Designing a minibinder for the molybdopterin synthase sulfur carrier subunit

The target is the molybdopterin synthase sulfur carrier subunit from Actinomycetota: MPSVTVRIPAVLAQVGDGRTAIPVEAGTVGGALEALFAVLPQLRVHVFDESGGIRPHVALFHEGRTVRGVAGLAGPVAHGDVVTVLQAVSGG

The starting design is a helical minibinder of 74 residues: SEEEEAQAAKDKAAAEAATPAEIKKNIPNTKDNIEMGEEILRKKGGKMSKGDLRDLRRHLRRLRRQLRFYKARA

Predicted complex (target, then binder):
Amino acid sequence: MPSVTVRIPAVLAQVGDGRTAIPVEAGTVGGALEALFAVLPQLRVHVFDESGGIRPHVALFHEGRTVRGVAGLAGPVAHGDVVTVLQAVSGG
Amino acid sequence: SEEEEAQAAKDKAAAEAATPAEIKKNIPNTKDNIEMGEEILRKKGGKMSKGDLRDLRRHLRRLRRQLRFYKARA
């Protein structure tokens, strides 16, 4: 399994265990996020809605590529890749 | 675009309704997200497609607007 790093903003890190760079092992972008949620399940609701879609205020990037929909999440990852979670302030 | 203008109006209204505690929290959180997005641009920008650059820059524009709205309230 490739070793990848999931980068998250500090506000999400505080919901988790405080880390902003979390190493996981996975073969796909979606797999990396699922591996993150396996150890920090409280983060899931901040990235995905109840139907499994990426939340509207969240942007996902894999090595600079925008991750869109099921096809983006199925995209393969390589050792040393970074998956980045960005979020705008939602709702107010 | 109409969608971007509509989102900016919503973001401005949310910032105008924000409590002092929300403003104090949202400023550093928004700065952090901007810095992370700028890091992607620095490290990967030379090999990003035009579509991916556009998407990242659009997200950064939104974050920078939100920061301005919150700073105006601080």

The site centers on target strands carrying A59, F61, T84, L86 and Q87. Around them lie R7 through V11, a loop from E63 to R68, and the tail beginning at A88 and V89. The binder covers this surface mainly with its second and third helices.

All structures and outcomes here are computer predictions of binding, and none is measured. Each mutant is built on the working design, the best so far, and compared with it. Target residues are labeled as such; all others belong to the binder.

1. I40L changes a second-helix residue that rests on target F61 and T84. The mutant is predicted to be a stronger hit than the start and becomes the working design. Leucine keeps F61 but lets go of T84. It generally suits a helix better than isoleucine does, though the contacts themselves do not explain the gain.

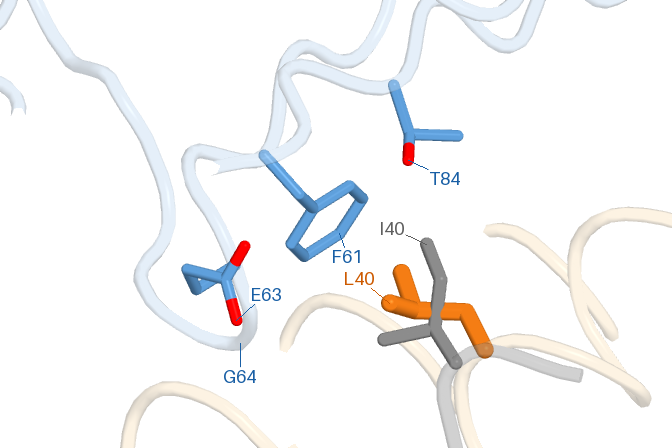
I40L beside target F61, E63, G64 and T84, with the old side chain gray, the new one orange and target residues blue. Dashes in these pictures mark polar contacts in a single prediction; the text goes by what most predictions agree on, which may be fewer bonds.

2. M36F/E39Q/L56I alters the methionine lying against target R7, I8, P9 and L86, the salt bridge to target R7, and a third-helix contact with target F61. Computed affinity comes out far behind, so the changes are dropped. F36 and I56 both add contacts, but Q39 only grazes R7, and K43 now sits near that like charge. Losing the charge pair is one plausible cause.

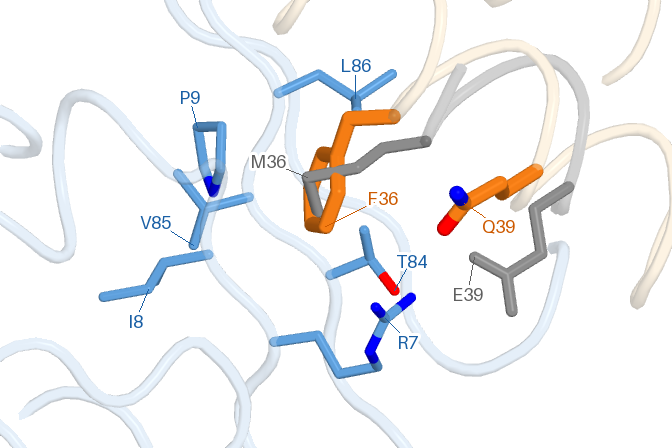
M36F and E39Q with target R7, I8, P9, T84, V85 and L86.

3. In N26F/N29H/R54H/H59F, the old N26 touches target V89, N29 touches target V11, and H59 lies on target A59 and L86; R54 has no steady partner. The modelled complex is more stable, and all four changes are kept. F26 adds target G91, while H29 reaches target V89 and hydrogen-bonds to the backbone of target Q87. F59 extends to target H57, Q87 and A88. A nonpolar ring plausibly suits that patch, but the credit cannot be divided.

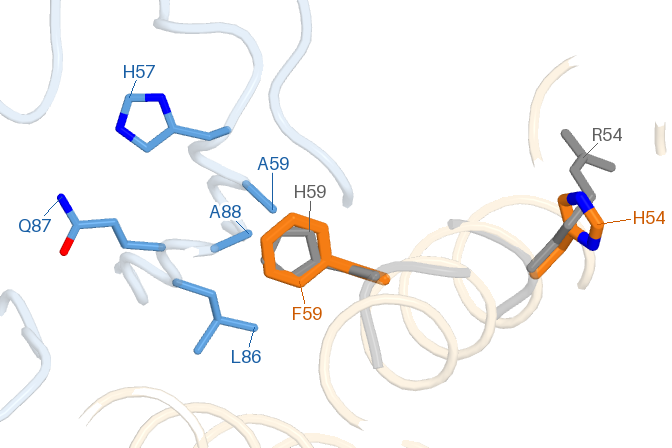
H59F and R54H, with target H57, A59, L86, Q87 and A88.

4. E22D/D55N/R62K/L63K changes the unengaged E22 and three third-helix residues: D55 binds target T66 and R68, while R62 and L63 touch target A88. Predicted affinity goes down sharply, and the mutant is discarded. N55 keeps the hydrogen bond to T66 but loses the salt bridge to R68, and neither lysine holds A88. Either loss could matter.

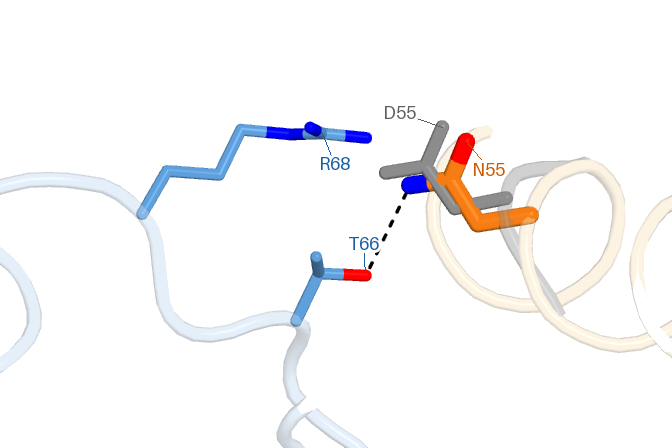
D55N with target T66 and R68.

5. E39K/L40H/L63H replaces the partners of target R7, F61 and A88, respectively. This binder is predicted to be a far weaker hit and is set aside. The model cannot place it reliably, so there are no new contacts to read. Lysine would likely repel R7, and both histidines bring polarity to nonpolar contacts.

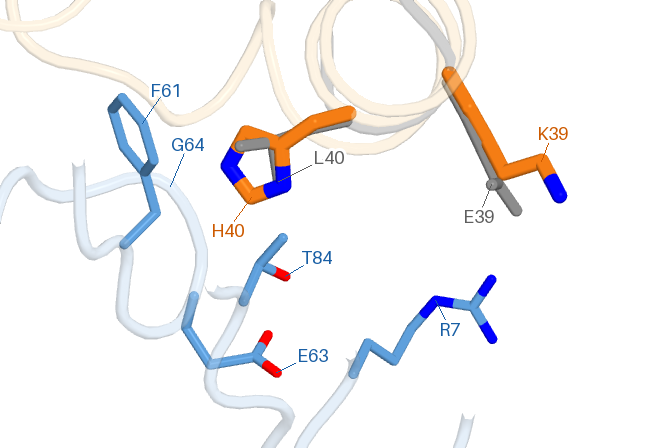
L40H and E39K with target R7, F61, E63, G64 and T84.

6. E39P/F59S/Y70F changes the salt bridge to target R7, the ring over target A59 and L86, and a tyrosine hydrogen-bonded to the backbone of target V89. Its expected affinity falls far behind the working design, which stays. P39 loses R7 and may distort the helix, S59 is too small to cover the patch, and F70 touches V89 without the hydrogen bond.

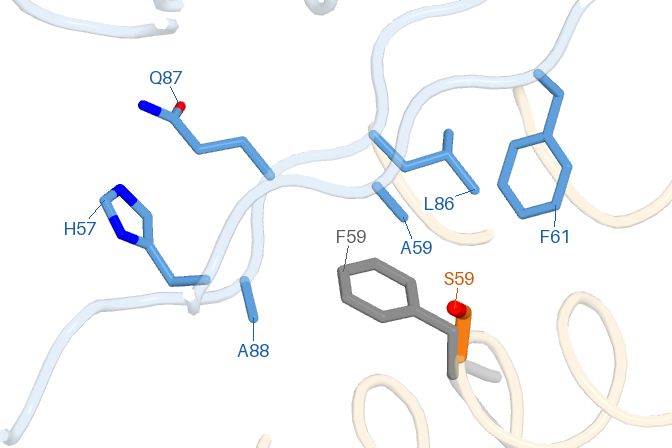
F59S with target H57, A59, F61, L86, Q87 and A88.

7. M48F changes only the residue in the loop between the second and third helices that touches target G64. The complex is computed to be less stable, so methionine stays. The ring keeps G64 and adds target F61, and K47 gains a salt bridge to target E63. These extra contacts do not account for the decline; a rigid ring may simply fit less comfortably.

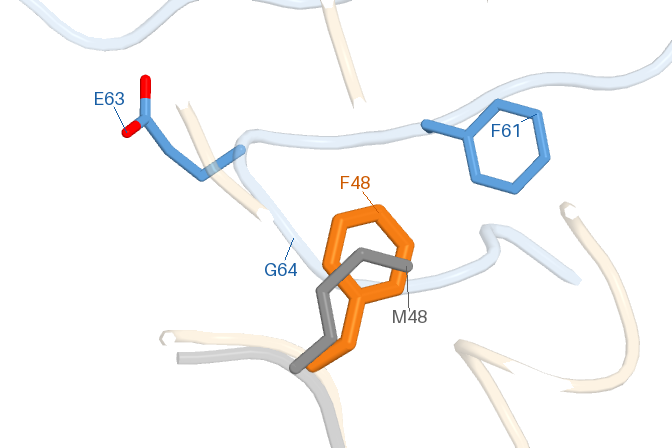
M48F with target F61, E63 and G64.

8. A14F/F26I/Q66N works along the target's tail, where first-helix A14 touches G91, F26 touches V89 and G91, and Q66 hydrogen-bonds to the V89 backbone. Predicted affinity stays about the same, and nothing is carried forward. F14 spreads across target V89, S90 and G91, while I26 keeps only V89 and N66 loses the hydrogen bond. Gains and losses may cancel, or the tail may be forgiving.

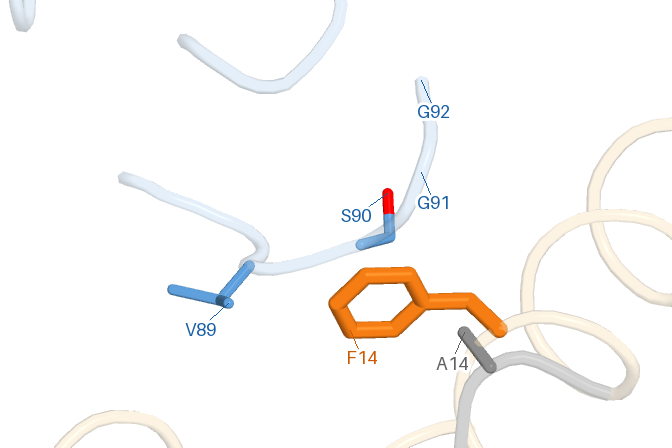
A14F with target V89, S90, G91 and G92.

9. N33P/L40R/K44R alters the asparagine that touches target P9 and hydrogen-bonds to the target Q87 backbone, the leucine on target F61, and the lysine paired with target E63. The model makes this a much weaker hit, and it is dropped. Both arginines pair with E63, but R40 leaves F61. Proline loses the hydrogen bond and probably strains the second helix.

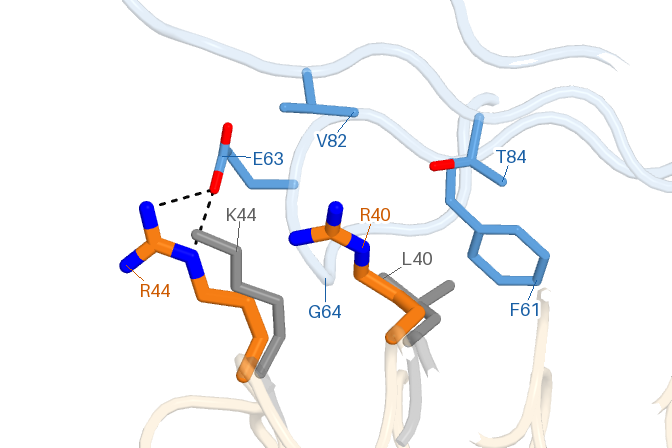
L40R and K44R with target F61, E63, G64, V82 and T84.

10. L40F enlarges the side chain resting on target F61. In predicted affinity it comes out behind, so leucine remains. The ring touches target F61, E63 and T84, while K44 loses its packing against E63. This suggests that an aromatic is too bulky here and crowds its neighbor.

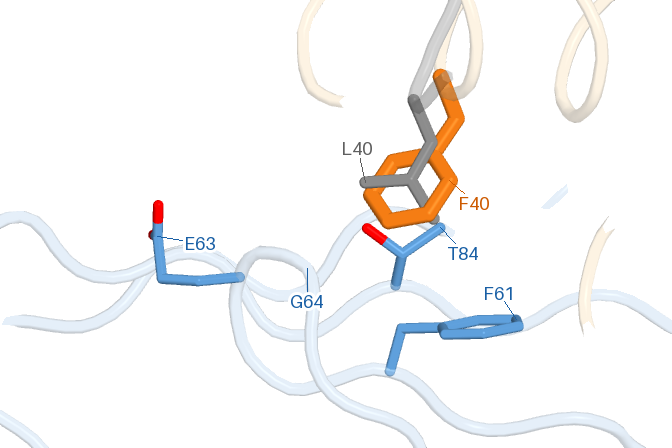
L40F with target F61, E63, G64 and T84.

11. D32S changes a second-helix residue hydrogen-bonded to the backbone of target A10. The modelled complex is about equally stable, and the working design keeps D32. Serine makes a hydrogen bond to the same backbone, so the negative charge appears dispensable.

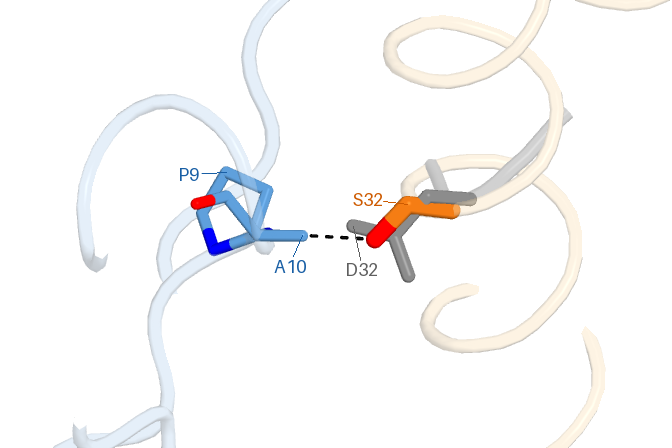
D32S with target P9 and A10.

12. D11E/P28A/L40I combines two positions lacking steady target contacts with a reversal of the leucine on target F61. Predicted affinity holds roughly level, and the changes are not adopted. E11 and A28 remain unengaged, while I40 regains target T84. Leucine's earlier advantage is not evident in this combination.

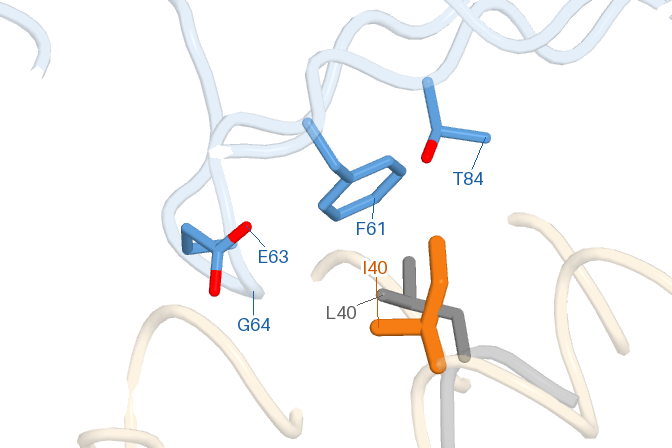
L40I with target F61, E63, G64 and T84.

13. E39D/L40A/M48T/F59M shrinks the residues facing target R7, F61, G64 and the A59/L86 patch, respectively. It is computed to be a far weaker hit and is discarded. D39 still pairs with R7, but A40 leaves F61, T48 loses G64, and M59 moves over to F61 as the whole binder shifts. The loss of nonpolar packing probably unseats it.

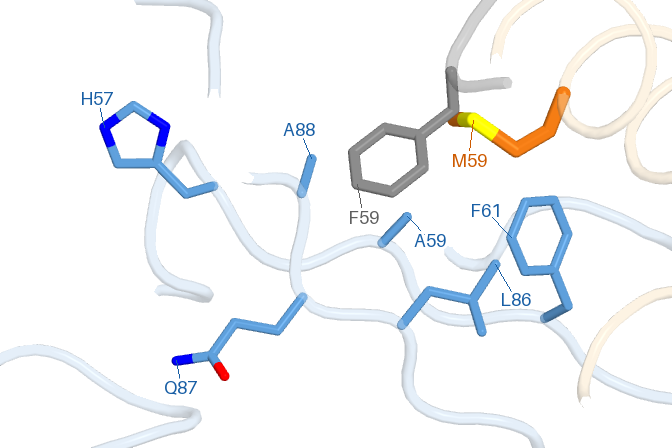
F59M with target H57, A59, F61, L86, Q87 and A88.

14. H29L/M48N/Q66L replaces the residues hydrogen-bonded to the backbone of target Q87 and V89, plus the methionine on target G64. Modelled affinity comes out about even, leaving the working design unchanged. L29 lies against target A10, V11 and V89, L66 touches target A88, and L40 picks up G64 as N48 releases it. New packing may offset the lost hydrogen bonds, including those from D52 to target T66.

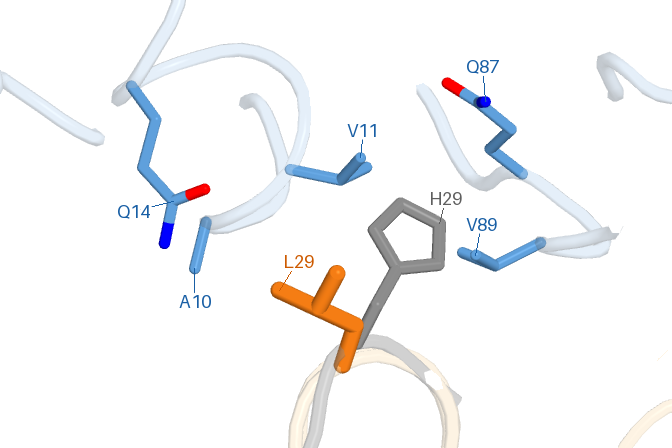
H29L with target A10, V11, Q14, Q87 and V89.

15. F26Y/L56Q/F59M changes the nonpolar residues on target V89 and G91, target F61, and the A59/L86 patch. The complex is predicted to be much less stable, and the mutant is dropped. Y26 keeps only V89, Q56 puts a polar amide against F61, and M59 loses target H57, Q87 and A88. Poorer nonpolar coverage by the third helix is a likely cause, although E39's departure or proline cannot be blamed here as in some earlier mutants.

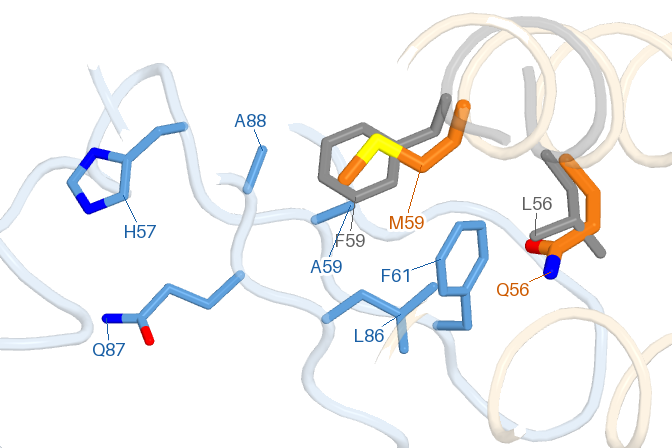
F59M and L56Q with target H57, A59, F61, L86, Q87 and A88.

16. A17G/F26N/H29S changes the unengaged A17 in the first helix, along with F26 on target V89 and G91, and H29 on target V11, Q87 and V89. Predicted affinity goes up, and all three changes join the working design. N26 touches only V89 and S29 only V11, while Q66 regains its packing on V89. The contacts offer no clear reason for the gain, but rings are evidently unnecessary at 26 and 29.

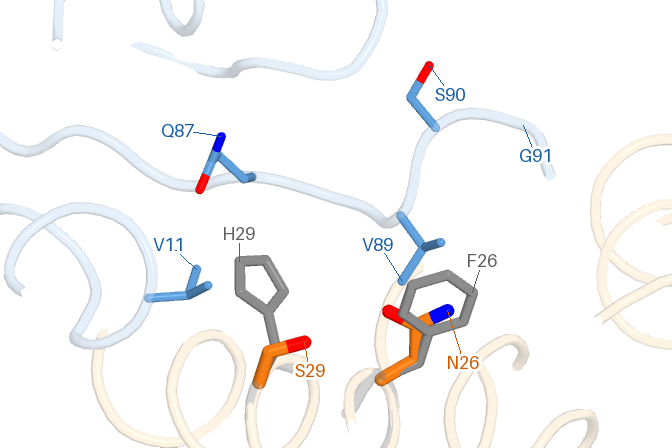
H29S and F26N with target V11, Q87, V89, S90 and G91.

17. L40I revisits the leucine on target F61, now as a lone change. The mutant is predicted to be a comparable hit, so L40 stays. Isoleucine again touches target F61 and T84, and either side chain seems to fit in this background.

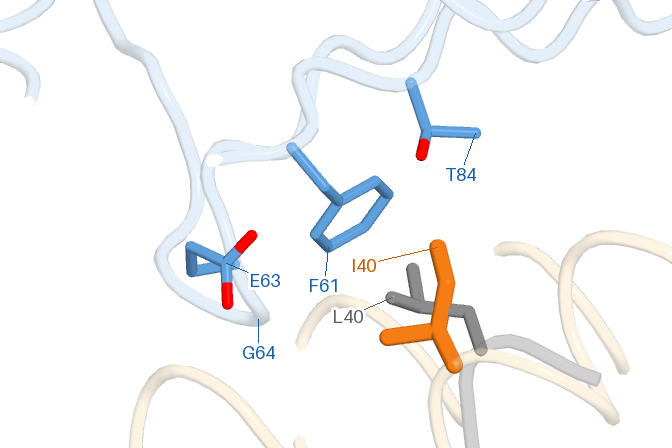
L40I with target F61, E63, G64 and T84.

The best design is mutant 16, which differs from the start by A17G/N29S/I40L/R54H/H59F. It is predicted to bind far better than the start, with a confidently modelled interface.

Its sequence is: SEEEEAQAAKDKAAAEGATPAEIKKNIPSTKDNIEMGEELLRKKGGKMSKGDLHDLRRFLRRLRRQLRFYKARA

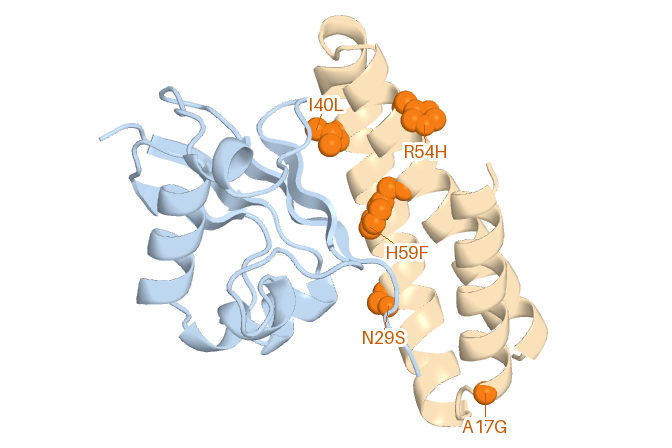
The whole final complex, with the target pale blue, the binder pale orange and side chains that differ from the start as orange spheres.

For this target, the predictions favor a nonpolar center: leucine or isoleucine at 40 and leucine at 56 against target F61, phenylalanine at 59 over target A59 and L86, M36 beside target P9, and L63 on target A88. Around it, they favor complementary charges, with E39 facing target R7, K44 facing target E63 and D55 facing target R68, along with N33 hydrogen-bonded to the target Q87 backbone. Most of these positions were changed only in combination, so their individual importance is inferred.

Positions 26, 29, 32 and 66 appear more tolerant. The predictions disfavor phenylalanine at 40 or 48, and combinations that put proline at 33 or 39, remove the acid at 39 or 55, or make the center smaller or more polar. They favor side chains that fit this surface over those that merely touch more of it.